Interviewer: The target is a methyltransferase type 11 domain-containing protein from the Patescibacteria group.

Target sequence: MKLHLGCGHIYIPGFIHIDIDKFPHIDYLRSAADLSIFPDNSVEIIYASHVLAYFDREQVKEVLAEWKRVLVPGGTLRLADRDFAALSSIYQKYGDLEPLLGYLYTLDKVDGKATYLNNIYDYKYLKNLLENTGFINVRRWNWRNNYPANYPDGSQARFFPTPEKDILISLNIECKKP

Starting minibinder: GGRLAKEEDEKQAKKVKKVLRKHLKKAGVKLKSEEAVDDIVDNTMIQINLGADQSDKEAEKFVKRTVKEAKKLQAQ

A model of the two together, with the target as the first chain:
């Protein structure tokens, strides 16, 4: 069993799709924070792209514990989210905040309600958070060599328009349940 | 279900590509290759998905910003 949490309009074959918004491919209309319908140790892979930052610094601990609960031993959690280190380096180089606002402070509407990011990550913070939850083998993953590459999503987000100048602004991290 | 959503994305990507070429020409910006054009289109589609606003207006907003930044880099 493979879960695609907070998938939005993105479809990945072979995954169970879960989102709070209605789309034709959604299997379960529910929060990514609530996987109570799944038994312990029942899920081989969780993929969550640009979802985790919607949970605040306290809520995210409970969310990750729930995701770990449903994963099988040796199961994979694969994440992508906004990379503060990359965004910070872009700001330092160009000195212009306005192009970065959509990544740092997303303002969005879901059913007429404003939705905001409630957290942001760099590698060190996310690694510590994952390890403190009890995940192991925390490492970066390369979107060019992995299955989501055939279905462009936030894990591929880049700031600049040319290959020699593009900067990956997604923090792409995976880890294992022991 | 997912096939229809994919078709709408491909349709919008073609529109974004046309809008990109228009703004590149208007700004006098030259890209190295067709791959660079396609990469900007892909990244624009990713950006509007992240913001959950799939409108053509939002897509054009990202295209304009991309061309502006590319022009700055060309001037360096």

Designer: Every structure and outcome here is a computer prediction, not a measurement.

Interviewer: What happens with G1F and N43D? The binder's Gly1 grazes target Pro24, while its Asn43 lies against target Arg158 and hydrogen-bonds to that residue's backbone.

Designer: Predicted affinity falls, and no reliable pose emerges. Aspartate lacks asparagine's amide hydrogen-bond donor, which may matter, but either substitution could be responsible.

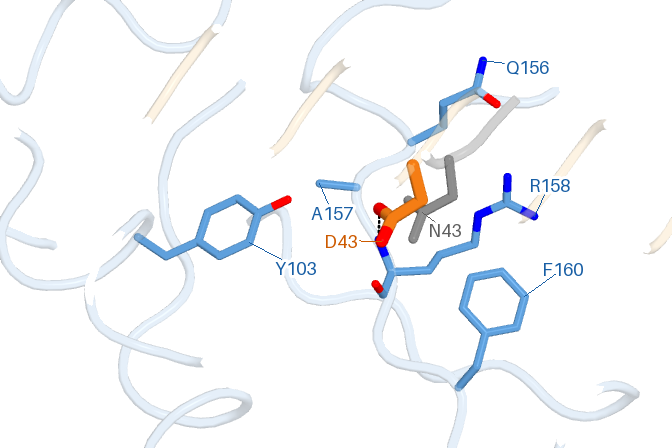
N43D is shown near target Arg158 and Phe160, with the old side chain gray, the new one orange and target residues blue. Only one of the repeated predictions is pictured each time, with dashes for its possible hydrogen bonds; the text goes by what most predictions agree on, which may be fewer bonds.

Interviewer: How about N43E with I46H? Beside Asn43 on the second helix, the binder's Ile46 rests on target Pro152, Asp153, Gln156 and Ala157.

Designer: The variant underperforms badly in silico and cannot be placed with confidence. Polar histidine may suit that patch poorly, though Asn43's amide is also gone.

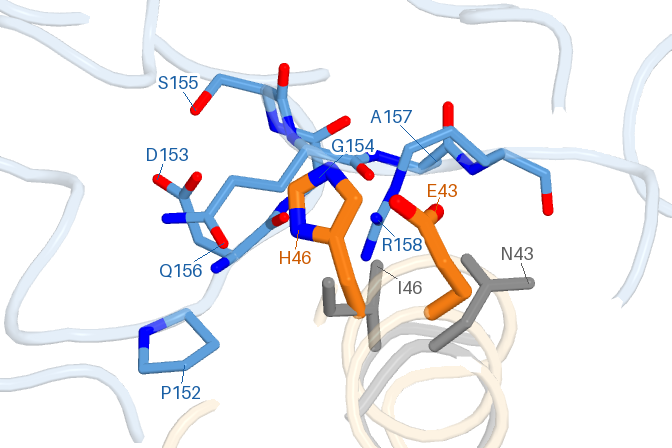
I46H and N43E are overlaid on the earlier pose, near target Pro152 through Arg158.

Interviewer: And G51H, T66L and K72R? Of these binder residues, Gly51 brushes target Asp108, and the others make no lasting contact.

Designer: The modelled interaction gets much weaker, with no dependable pose. The loop may need glycine's flexibility, but such sparse contacts settle nothing.

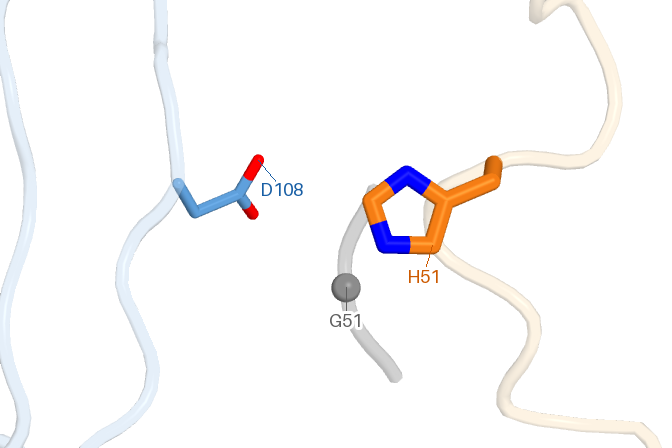
G51H is overlaid on the earlier pose, beside target Asp108.

Interviewer: What of N43S and I46L, at the binder positions facing target Arg158 and the Pro152 patch?

Designer: This is expected to be a weaker binder, and its placement is uncertain. Serine may be too short to reach, or the patch may need isoleucine's shape as well as its hydrophobicity.

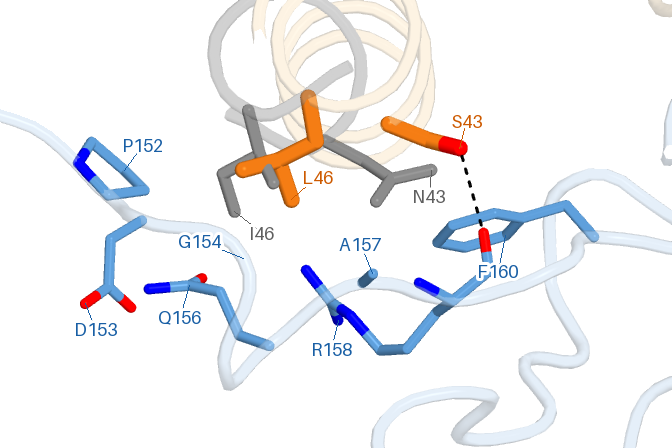
I46L and N43S appear with target Pro152, Ala157 and Arg158.

Interviewer: Take L50P and A52H. The binder's Leu50 sits against target His50 and Gly154, and its Ala52 skims target Asp108.

Designer: The pair is predicted to be strongly deleterious, and no convincing pose remains. Proline plausibly distorts the second helix and removes leucine's packing, though histidine could contribute.

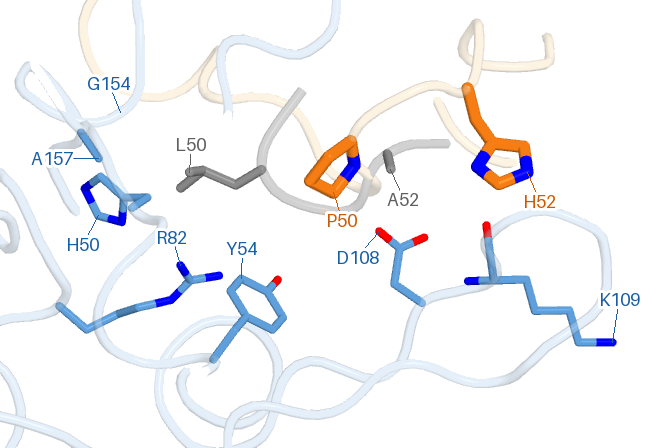
L50P and A52H are overlaid on the earlier pose, near target His50, Asp108 and Gly154.

Interviewer: What about Q12E and Q47F? The binder's Gln12 has no stable contact, while its Gln47 touches and hydrogen-bonds to target Tyr103.

Designer: Predicted affinity rises, making this the current lead. The pose shifts, and Phe47 meets target Tyr103 and Ile169, while Glu12 stays uninvolved. An aromatic ring probably suits those hydrophobic neighbours, although it is not tested alone.

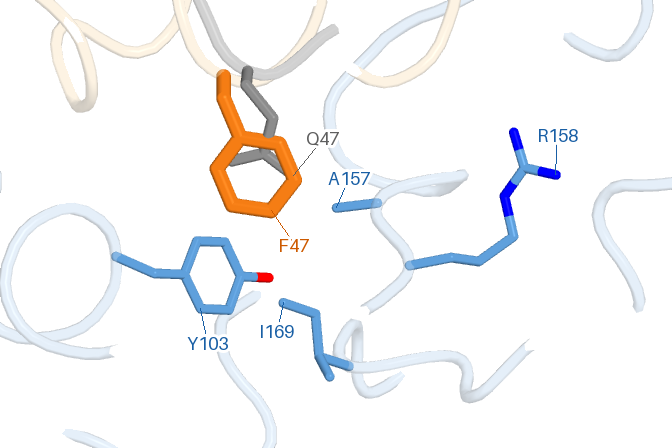
Q47F is shown with target Tyr103 and Ile169.

Interviewer: Now G1Y, D39Y and I46N. The binder's Gly1 grazes target Pro24 and His25, and Ile46 covers the Pro152 patch. Its Asp39 forms a salt bridge with target Arg158, close to the like-charged Asp166.

Designer: The modelled interaction gets far weaker, leaving no trustworthy pose. Losing the salt bridge and isoleucine's fit may both hurt.

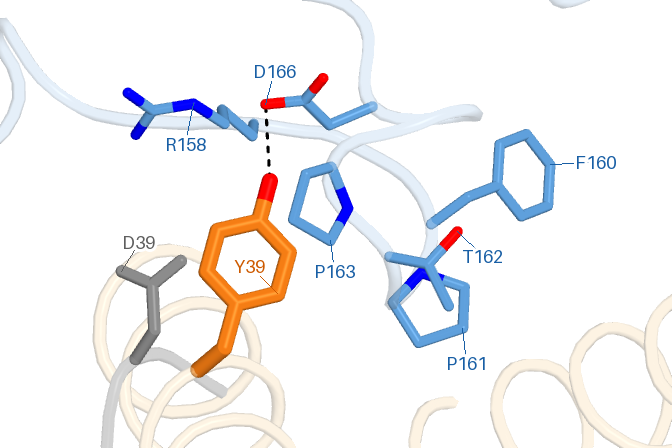
D39Y is shown near target Arg158 and Asp166.

Interviewer: How do D9N, D38N and E69P fare? The binder's Asp9 hardly reaches target His9, Asp38 has no regular partner, and Glu69 leans on target Phe160.

Designer: They outperform the current lead in silico and are carried forward. In a shifted pose, binder Asn9 meets target Tyr151 and binder Leu31 meets target Pro163 and Glu164. Asn38 and Pro69 make no steady contact. Shedding three negative charges or stiffening a loop might help.

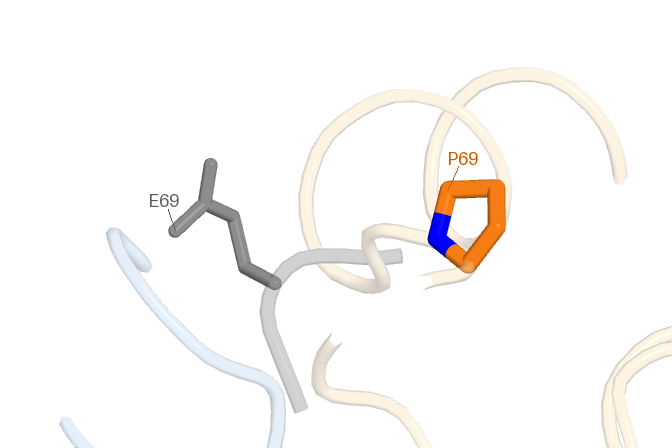
E69P is shown with the old binder overlaid on the new pose and no target residue close enough to draw.

Interviewer: And L4A, L31N and R65N? The binder's Leu4 touches target Pro24, and Leu31 touches Pro163 and Glu164. Its Arg65 lies on target Pro99 and hydrogen-bonds to Phe160's backbone.

Designer: Predicted affinity falls sharply. The binder shifts, Asn31 disengages, and Ala4 and Asn65 only graze their prolines. These smaller or more polar side chains probably give up too much packing.

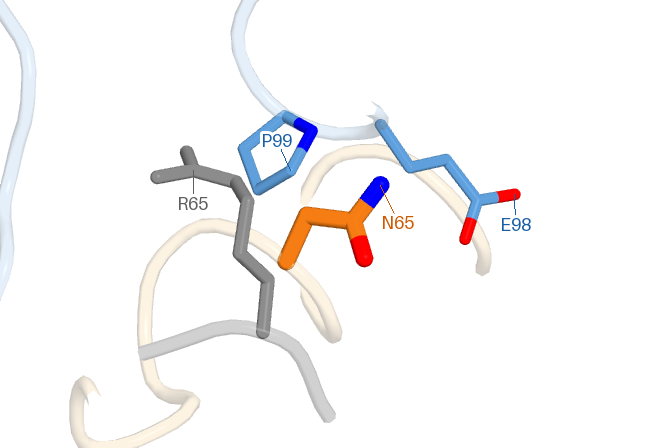
R65N is shown near target Glu98 and Pro99, with the old binder overlaid on the new pose.

Interviewer: What about G2L and S33G? The binder's Gly2 backbone hydrogen-bonds to target Asn150, and its Ser33 brushes target Glu164.

Designer: Expect a much weaker binder, for which no pose is reliable. Leucine might crowd that backbone contact, or glycine might loosen the loop.

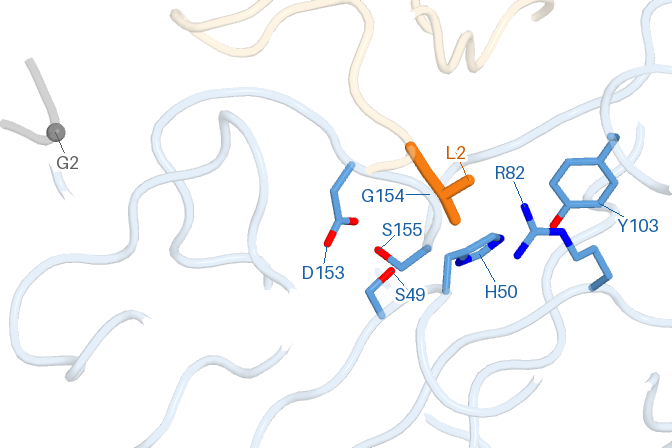
G2L is overlaid on the earlier pose, near target His50, Asp153 and Gly154.

Interviewer: Consider N9Y and T66V. The binder's Asn9 contacts target Tyr151, and its Thr66 contacts target Thr162 and Pro163.

Designer: That variant underperforms in silico. Tyr9 reaches target His9 and Tyr151, and Val66 touches Phe160 and Pro163. However, the pose moves and binder Gly51 loses its backbone hydrogen bond to target Leu107, so losses elsewhere may outweigh the new packing.

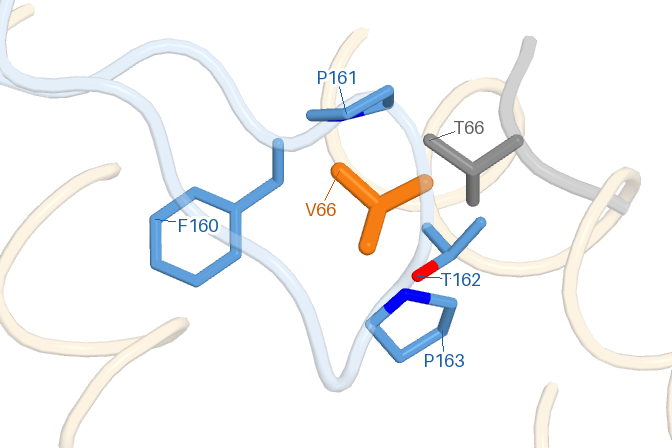
T66V appears beside target Phe160 through Pro163.

Interviewer: And R21K with D53L? Neither binder residue has a consistent target contact.

Designer: The combination is predicted to be beneficial and becomes the current lead. Neither new side chain engages, but binder Gln54 now touches target Leu107 and hydrogen-bonds to its backbone. Binder Lys61 pairs with target Glu98, while some Phe160 contacts disappear. The benefit seems indirect, perhaps from a loop settling differently.

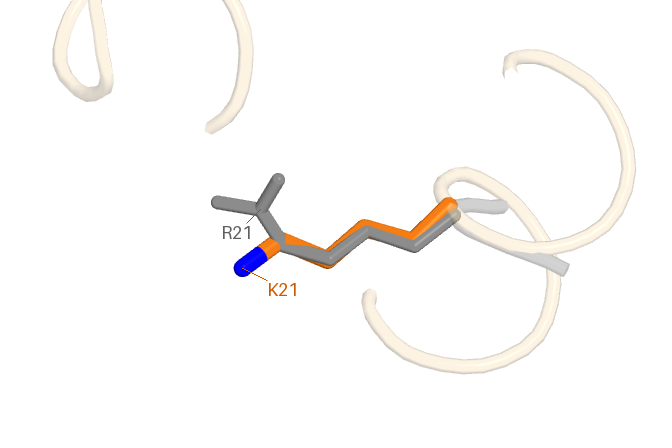
R21K is shown with no target residue close enough to draw.

Interviewer: What do N43W and L73K do? The binder's Asn43 holds target Arg158 and Phe160. Its Leu73 lies across target Lys93, Tyr94 and Gly95, with a backbone hydrogen bond to Lys93.

Designer: The modelled interaction gets much weaker. Trp43 keeps the same partners, while Lys73 retains the hydrogen bond but packs only against Tyr94. Lost packing and a positive charge near target Lys93 could explain it, as could tryptophan's bulk.

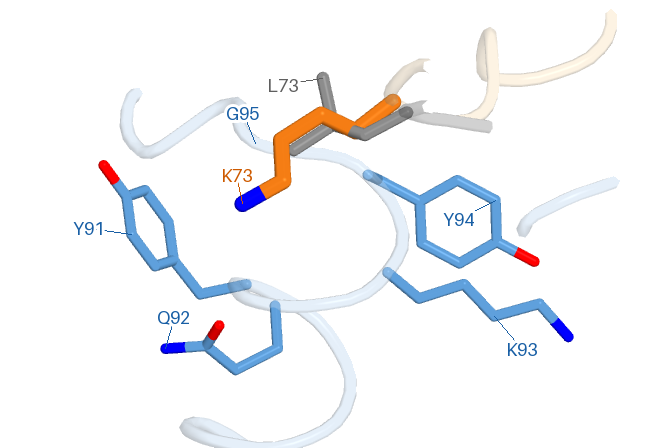
L73K is shown with target Lys93, Tyr94 and Gly95.

Interviewer: How about A5L, F47W and Q54I? The binder's Ala5 skims target His9 and His25, Phe47 contacts target Tyr103 and Ile169, and Gln54 hydrogen-bonds to target Leu107.

Designer: Together they are predicted to be neutral, so the current lead stands. Leu5 meets target His9 and Phe23, and Trp47 keeps its packing while adding a hydrogen bond to target Arg158's backbone. Ile54 still touches Leu107 but loses the hydrogen bond. Gains and losses may cancel.

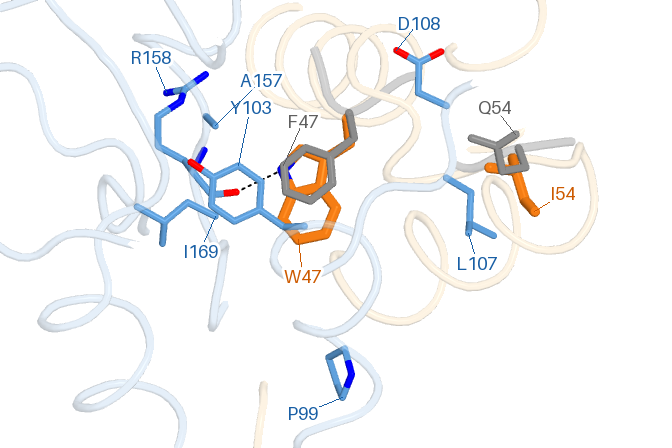
F47W and Q54I appear with target Tyr103, Leu107, Arg158 and Ile169.

Interviewer: And H23A, L50E and T66A? The binder's His23 has no steady partner, Leu50 rests on target His50 and Tyr103, and Thr66 on target Phe160.

Designer: Predicted affinity falls steeply. Glu50 keeps His50 and gains a salt bridge with target Arg82 but loses Tyr103. Ala66 makes only glancing contact, and Ala23 none that lasts. The ion pair probably cannot repay burying a charge and losing packing.

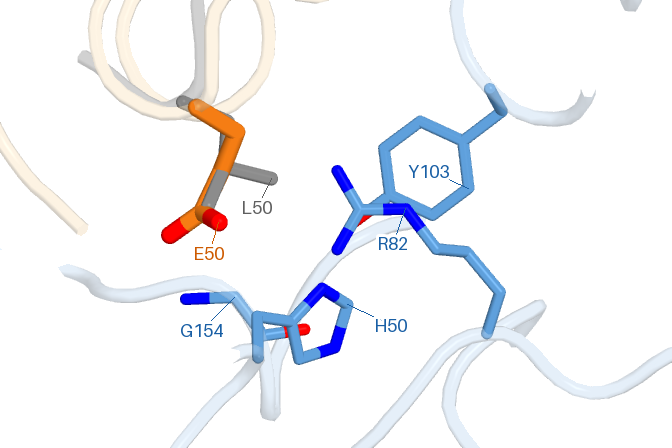
L50E is shown with target His50, Arg82 and Tyr103.

Interviewer: Which design comes out best?

Designer: The one carrying D9N, Q12E, R21K, D38N, Q47F, D53L and E69P. It has a confidently modelled interface and is expected to be a far stronger binder than the start.

Final sequence: GGRLAKEENEKEAKKVKKVLKKHLKKAGVKLKSEEAVNDIVDNTMIFINLGALQSDKEAEKFVKRTVKPAKKLQAQ

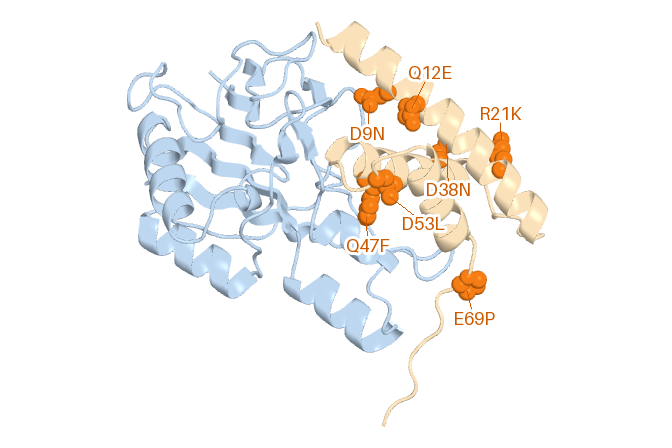
The final complex has the target in pale blue, the binder in pale orange and the substituted side chains as orange spheres.

Interviewer: What does this target want from a binder?

Designer: The predictions favor an interface built around the binder's second helix. There, acidic Asp39 and the amide of Asn43 engage target Arg158, and branched Ile46 covers the Pro152 patch. An aromatic at 47 meets target Tyr103 and Ile169, and hydrophobic Leu50 sits on target His50 and Tyr103.

Around that core, they favor binder Gly51 beside target Leu107, Leu31 on target Pro163, Thr66 on target Phe160, long Arg65 on target Pro99 and Leu73 on target Lys93 through Gly95. They disfavor proline in the second helix, charges replacing the contact leucines, and replacements for Asn43 or Ile46. Since substitutions always come in groups, each single-position preference remains an inference.